The starting design, a 65-residue minibinder, lay with its two helices against the sigma regulatory factor-histidine kinase of Chlamydia.

Target sequence: MTFSEGEQVFPATLQDLYPMLDFVKRAGVHCNCTQKKLSKLELACEELLLNIITHAYKGLPSTGWIRILCTETPDALLVRITDHGPAFNPITASPDIMRLDLPIEQRRIGGLGIFLAKYSVDVFDYERVNDTNVVTLTLYTKPHNS

Starting binder sequence: SLLRELRNALRRIMRFIRILANPEDDTKTDREALKFIQSVYAAFKVYYDKVKARVIAAGLDPAQQ

Structure prediction before any mutation:
Amino acid sequence: MTFSEGEQVFPATLQDLYPMLDFVKRAGVHCNCTQKKLSKLELACEELLLNIITHAYKGLPSTGWIRILCTETPDALLVRITDHGPAFNPITASPDIMRLDLPIEQRRIGGLGIFLAKYSVDVFDYERVNDTNVVTLTLYTKPHNS
Amino acid sequence: SLLRELRNALRRIMRFIRILANPEDDTKTDREALKFIQSVYAAFKVYYDKVKARVIAAGLDPAQQ
């Protein structure tokens, strides 16, 4: 695999979740990510993909799609996950989990997966582009500082 | 059900804990994230236990929720 291989479209279904994760994992292996970094990336992607499968096509006639684009730069692997659902910014969907001033019973569970994903990657960006949601995960692949 | 959702949330949080606790490539950032996410797990566990106790008090089987 080359670092420019990097685009595939999948049905937005649970059946295709592992194929999508395998696609991302192969890109990470190609970039010489450590096993821990690969695990963190895979887990973050799983949470985001589950969010799209569950959220983006709720109440719609049937199958949606997810586009995954993996791009390698000199210092990073970028994973862009695109859906065609209604606008949904996972960053501003305000997870109540951080509301330390509320009892846990009053905190919404929604947004947990995205919140956890943010702790697994180096940069987490969202953009609404031409009627698509685009989330970009960045994993720095630069070796250690000497 | 709420109990099922909380069980699923705890399982998902634990997967993050296991990965962050891995000593490979251990960093200050990962240790800080682990500490925080462990506190999130503990808070959800307290809530889960409260909800489970209410299900049992209502005469329902928590495994069937």

All structures and outcomes described here were computed, and none was confirmed by experiment. The binder's first helix set I13, F16 and I19 against a surface including target L43, L112 and L116, while binder R12 and R15 paired with target E47 and E46. The connecting loop hydrogen-bonded to target K36. On the second helix, D30 formed salt bridges with target K36 and K40, and hydrophobic side chains covered target I97, I104, F115 and Y119.

With I13V+D30K+F36Y in the binder, predicted affinity was far lower. No reliable pose emerged, leaving the new contacts unknown. Binder K30 would face the two target lysines that D30 had paired with, so repulsion was a plausible cause, though inseparable from the changes beside target L112 and F115.

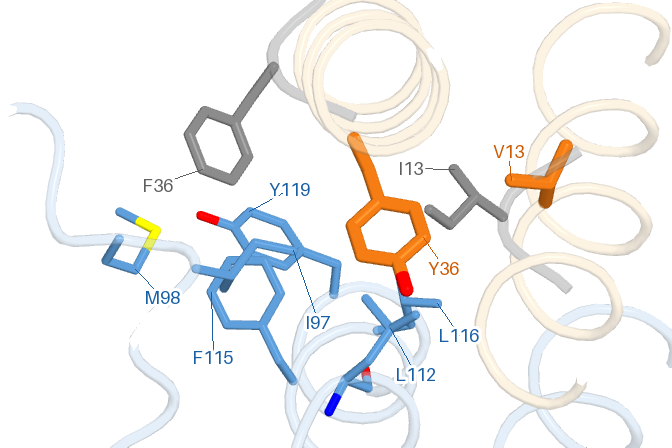
F36Y and I13V overlaid on the earlier pose near target M98, L112, F115 and Y119, with old side chains gray, new ones orange and target residues blue. Throughout, dashed lines are the polar contacts of just the one model drawn; the text goes by what most predictions agree on, which may be fewer bonds.

Modelled affinity after E24D+F44L was about unchanged. The shorter D24 lost its hydrogen bonds to target K36, and L44 kept target I97 but not I104 or I109. A new salt bridge from binder D26 to target K36 may have compensated.

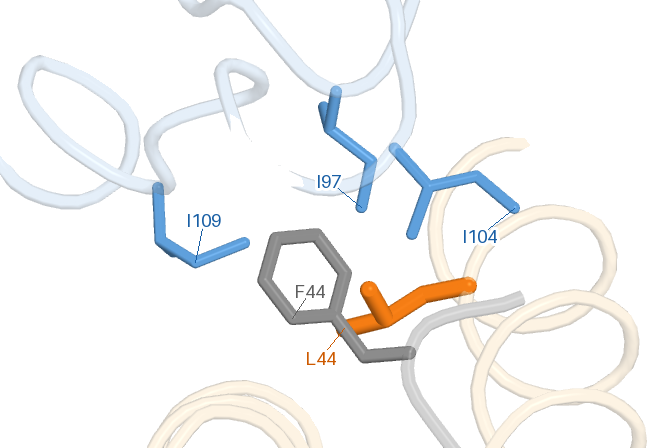
F44L beside target I97, I104 and I109.

When the binder carried I19E+D26W+D30W, the complex was predicted to form far less readily, and its arrangement was uncertain. Binder I19 had rested against target S39, K40 and L43. Placing a charge there while removing the D30 carboxylate probably disrupted both hydrophobic contact and charge pairing.

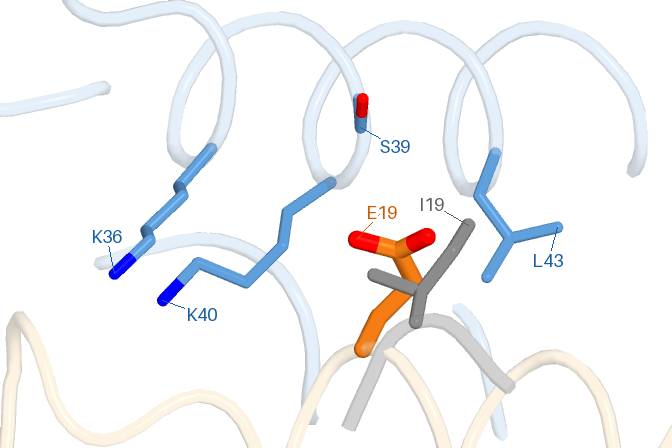
I19E beside target K36, S39, K40 and L43.

Once L20D+F36M was in the sequence, computed affinity fell. Binder D20 gained a salt bridge to target K40, but M36 lost target Y119, and bonds from binder E24, D25 and D30 to target T34 and K36 disappeared. The disturbance around the loop may have outweighed the new charge pair.

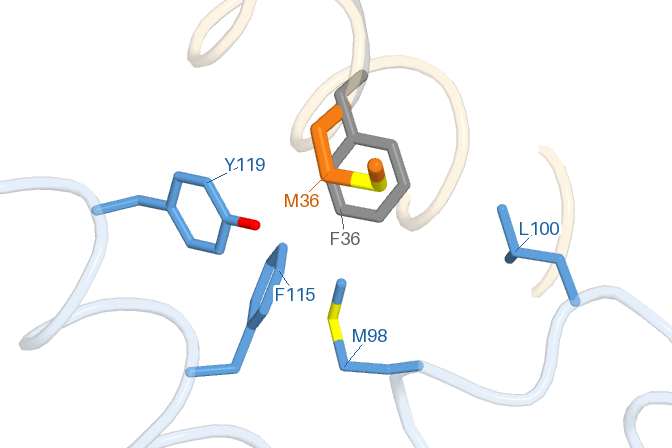
F36M beside target M98, F115 and Y119.

Predicted affinity after E5L+F16V+Y47R improved, and this became the best design so far. Binder L5, like the glutamate, only grazed target I109. V16 retained target L43 and L116 without reaching E47 or A117, and R47 retained target I104 but not E105. Binder I37 shifted from target L116 to F115. These contacts did not readily explain the gain.

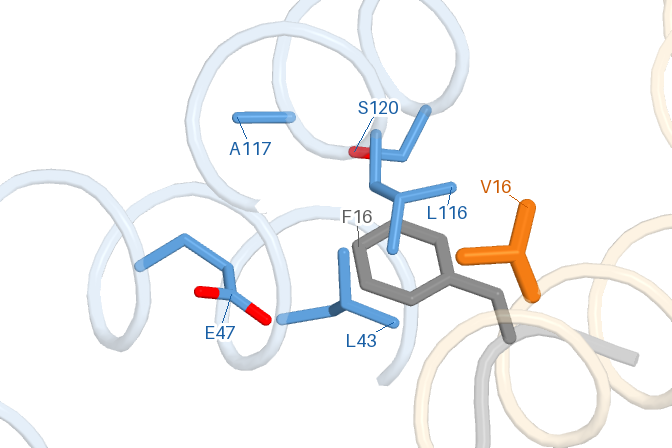
F16V beside target L43, E47, L116 and A117.

With L6D+V40W added to that design, the complex was expected to form less readily. Binder D6 gave up the leucine's contact with target I109, while W40 kept target I97 and exchanged F115 for R107. Either the lost hydrophobic contacts or the tryptophan's bulk could have been responsible.

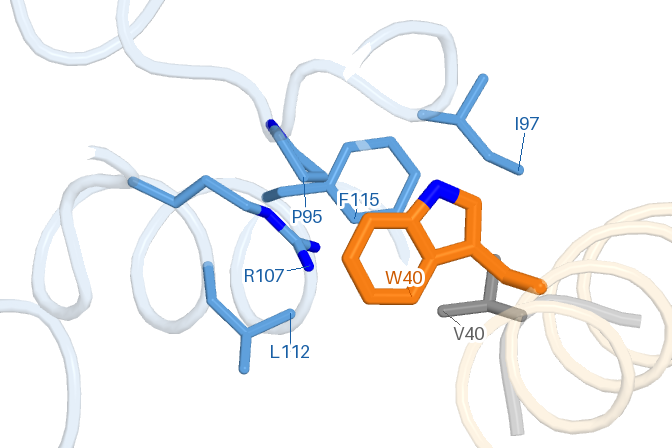
V40W beside target I97, R107 and F115.

With L20F+N22Y+E24K in the sequence, modelled affinity was lower. Binder F20 reached target K40, Y119 and S120, and both aromatics preserved their backbone hydrogen bonds to target K36. Binder K24, however, lost the glutamate's bonds to that lysine, perhaps because the two positive charges repelled each other.

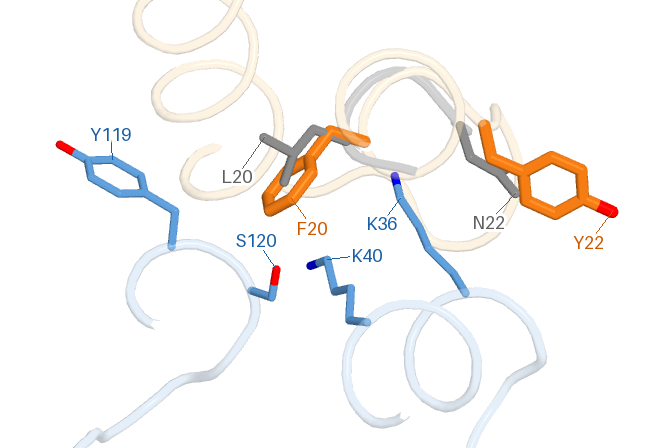
L20F and N22Y beside target K36, K40, Y119 and S120.

Computed affinity after L20D+F44M was essentially unchanged. Binder D20 again paired with target K40 and now also hydrogen-bonded to target Y119, while M44 kept target I97. Binder I13 and I19 each lost a hydrophobic contact, possibly cancelling the polar gains. Aspartate at binder position 20 was thus tolerated in this setting.

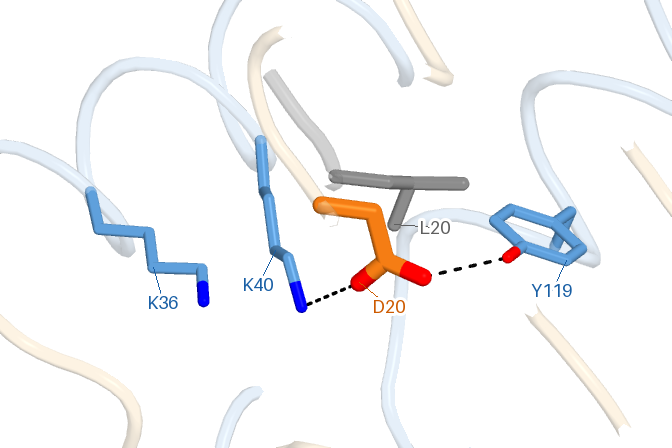
L20D beside target K36, K40 and Y119.

When the binder underwent R15V+F36V, the complex was predicted to form more readily, and both replacements were carried forward. Binder V15 lost the salt bridge to target E46, and V36 kept only target Y119, which binder A33 now also met. Smaller side chains may have let the helices settle differently, but the mostly lost contacts offered no clear explanation.

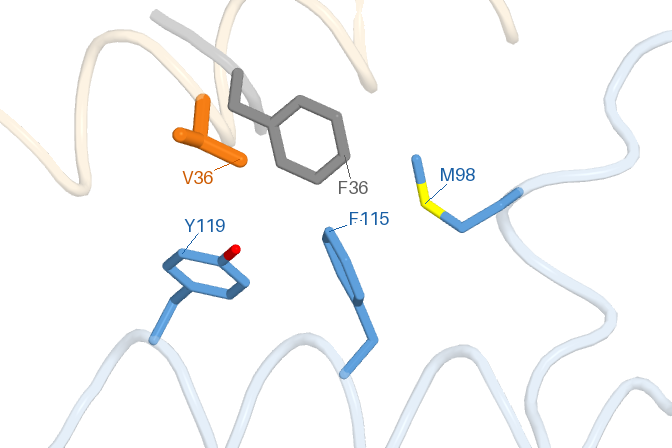
F36V beside target M98, F115 and Y119.

Once A9Y+I19Y was introduced, expected affinity dropped sharply. Binder Y9 gained contacts with target I109 and L112, including a hydrogen bond to the I109 backbone, whereas Y19 kept target S39 but lost K40. One or both rings may have been too large for the first helix to seat well.

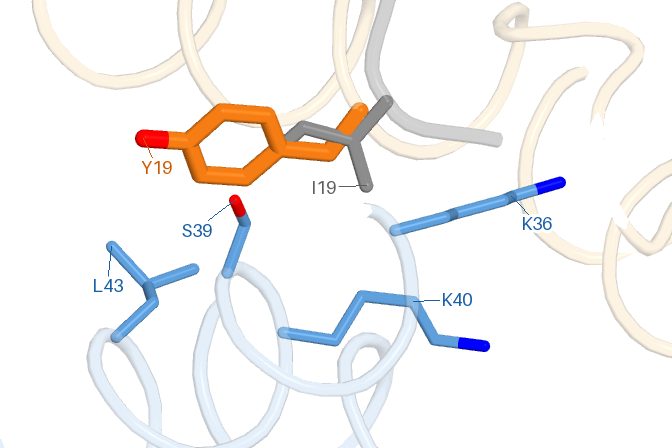
I19Y beside target S39, K40 and L43.

Predicted affinity after I13V+T29Y+A33L was greatly reduced. Binder V13 reached target L112 but no longer L116. L33 lay against target Y119 and Y29 brushed it, while binder V36 and I37 lost it, and binder D25 lost its salt bridge to target K37. Shorter reach at position 13 and crowding around the target tyrosine were both plausible causes.

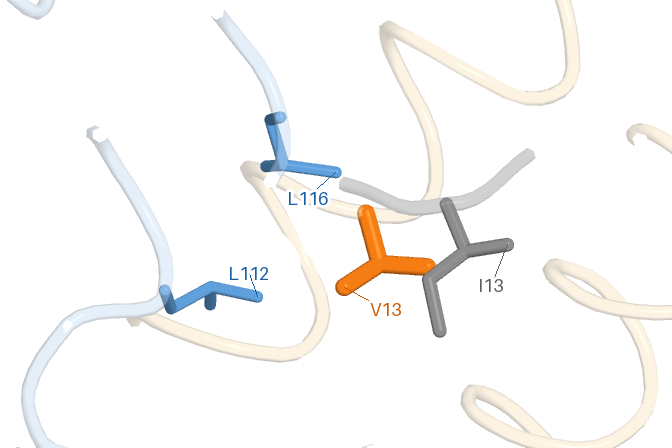
I13V beside target L112 and L116.

With V15R+V16L, the complex was modelled as forming more readily, making this the best design so far. The restored binder R15 regained target L43 and the salt bridge to E46. L16 held target L43 and L116 and extended to S120. Charge pairing and fuller hydrophobic packing may both have helped, although neither replacement was tested alone.

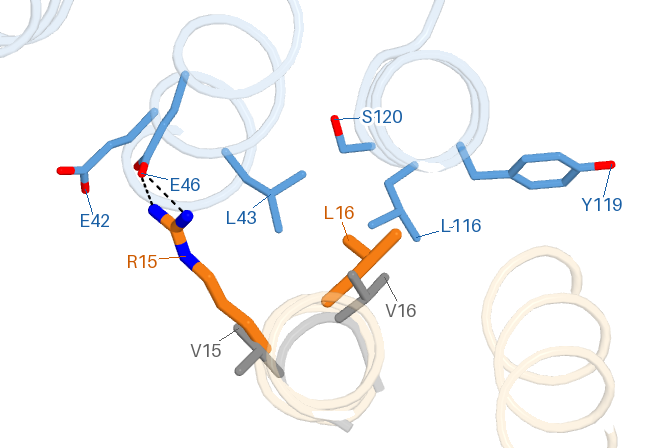
V16L and V15R beside target L43, E46, L116 and S120.

Once V40L+R47Y+I56E was in the sequence, computed affinity stayed about level. Binder L40 added target I97 to its contact with F115. Y47, like the arginine, lay against target I104, but hydrogen-bonded to that residue's backbone rather than to that of target R107. Binder position 56 remained outside the interface.

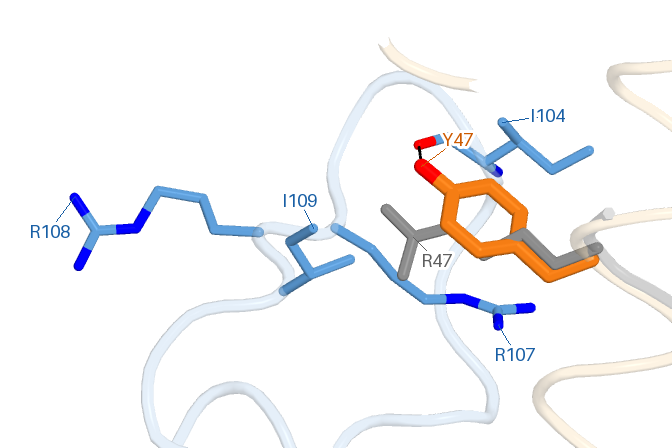
R47Y beside target I104, R107 and I109.

Expected affinity after N22D+A43I was much the same. Binder D22 preserved the hydrogen bond to target K36, understandably for a bond made through the backbone. Binder I43 reached target L100 without evident benefit.

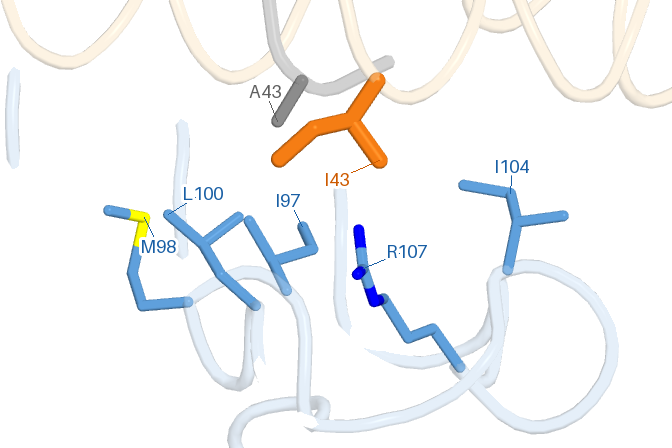
A43I beside target I97, L100 and I104.

When the binder carried A33N+R54E, the complex was predicted to form about as readily. Binder N33 turned a glancing contact with target Y119 into a closer one and hydrogen-bonded to its backbone, perhaps only repaying the cost of taking an amide out of water. Neither residue at binder position 54 engaged the target consistently.

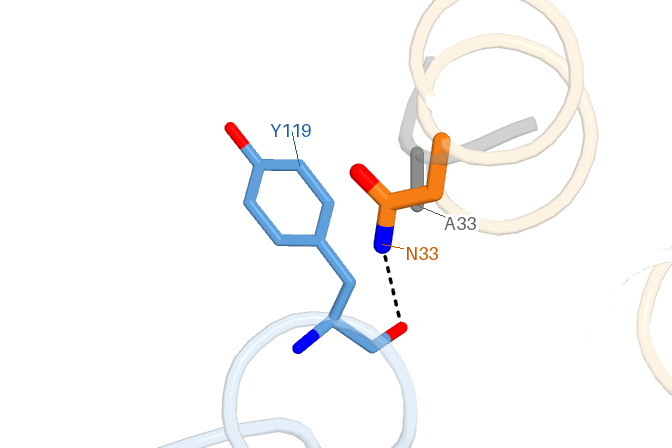
A33N beside target Y119.

With Q38E+V40L+A43N in place, modelled affinity hardly moved. Binder L40 spread from target F115 to I97 and M98, N43 met target L100, and E38 stayed out of contact. Covering more of this hydrophobic stretch again brought no clear advantage.

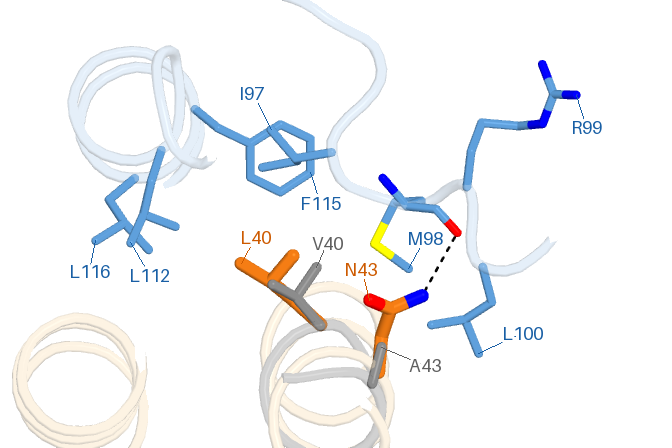
V40L and A43N beside target I97, M98, L100 and F115.

Predicted affinity after L5E+N22T+A43S was about unchanged. Binder T22 kept the backbone bond to target K36, S43 gained a hydrogen bond to target R107, and E5 only skimmed target I109. The tolerated return to glutamate suggested that binder position 5 mattered little.

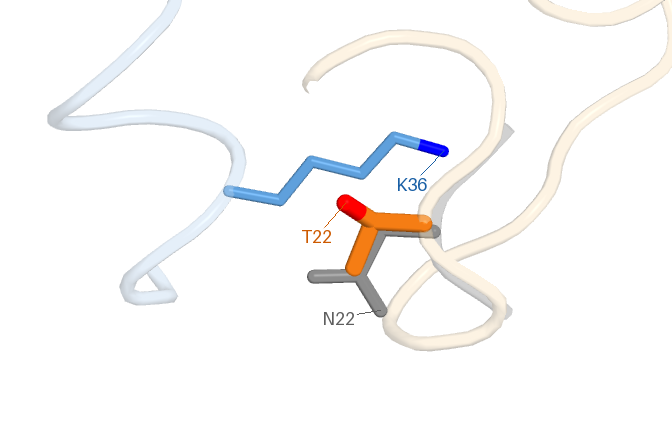
N22T beside target K36.

The best design overall was the one obtained with V15R+V16L. It differed from the start by E5L+F16L+F36V+Y47R, ranked far above it in predicted binding, and had a confidently modelled interface.

Final binder sequence: SLLRLLRNALRRIMRLIRILANPEDDTKTDREALKVIQSVYAAFKVRYDKVKARVIAAGLDPAQQ

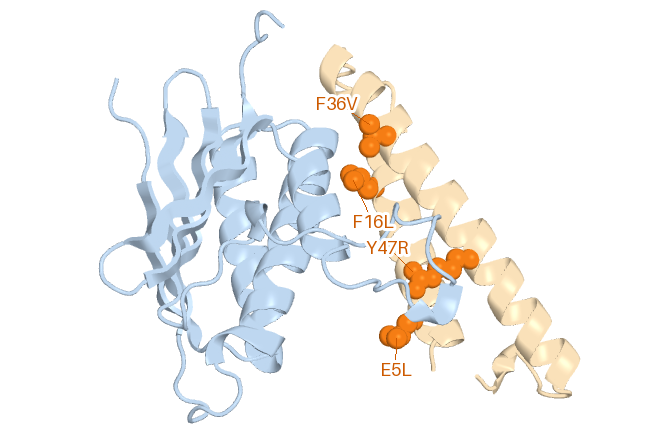
The final complex, with the target pale blue, the binder pale orange and side chains that differ from the start as orange spheres.

Taken together, the predictions favored a binder with moderately sized aliphatic side chains flanked by complementary charges. On its first helix, I13, L16 and I19 covered target L43, L112 and L116, with R12 and R15 facing target E47 and E46. On its second, V36, I37 and V40 met target F115 and Y119, a hydrophobic residue at position 44 met target I97, and arginine or tyrosine at 47 lay against target I104. The target's K36, K37 and K40 were best matched by acidic residues at binder positions 24, 25 and 30 and by backbone hydrogen bonds from the loop. Binder positions 22 and 43 accepted several side chains.

The predictions disfavored designs that shortened binder I13, put a charge or ring at 19, replaced D30, or introduced lysine at 24, aspartate at 6 or tryptophan at 40. Because replacements always came in groups, each of these preferences remained an inference.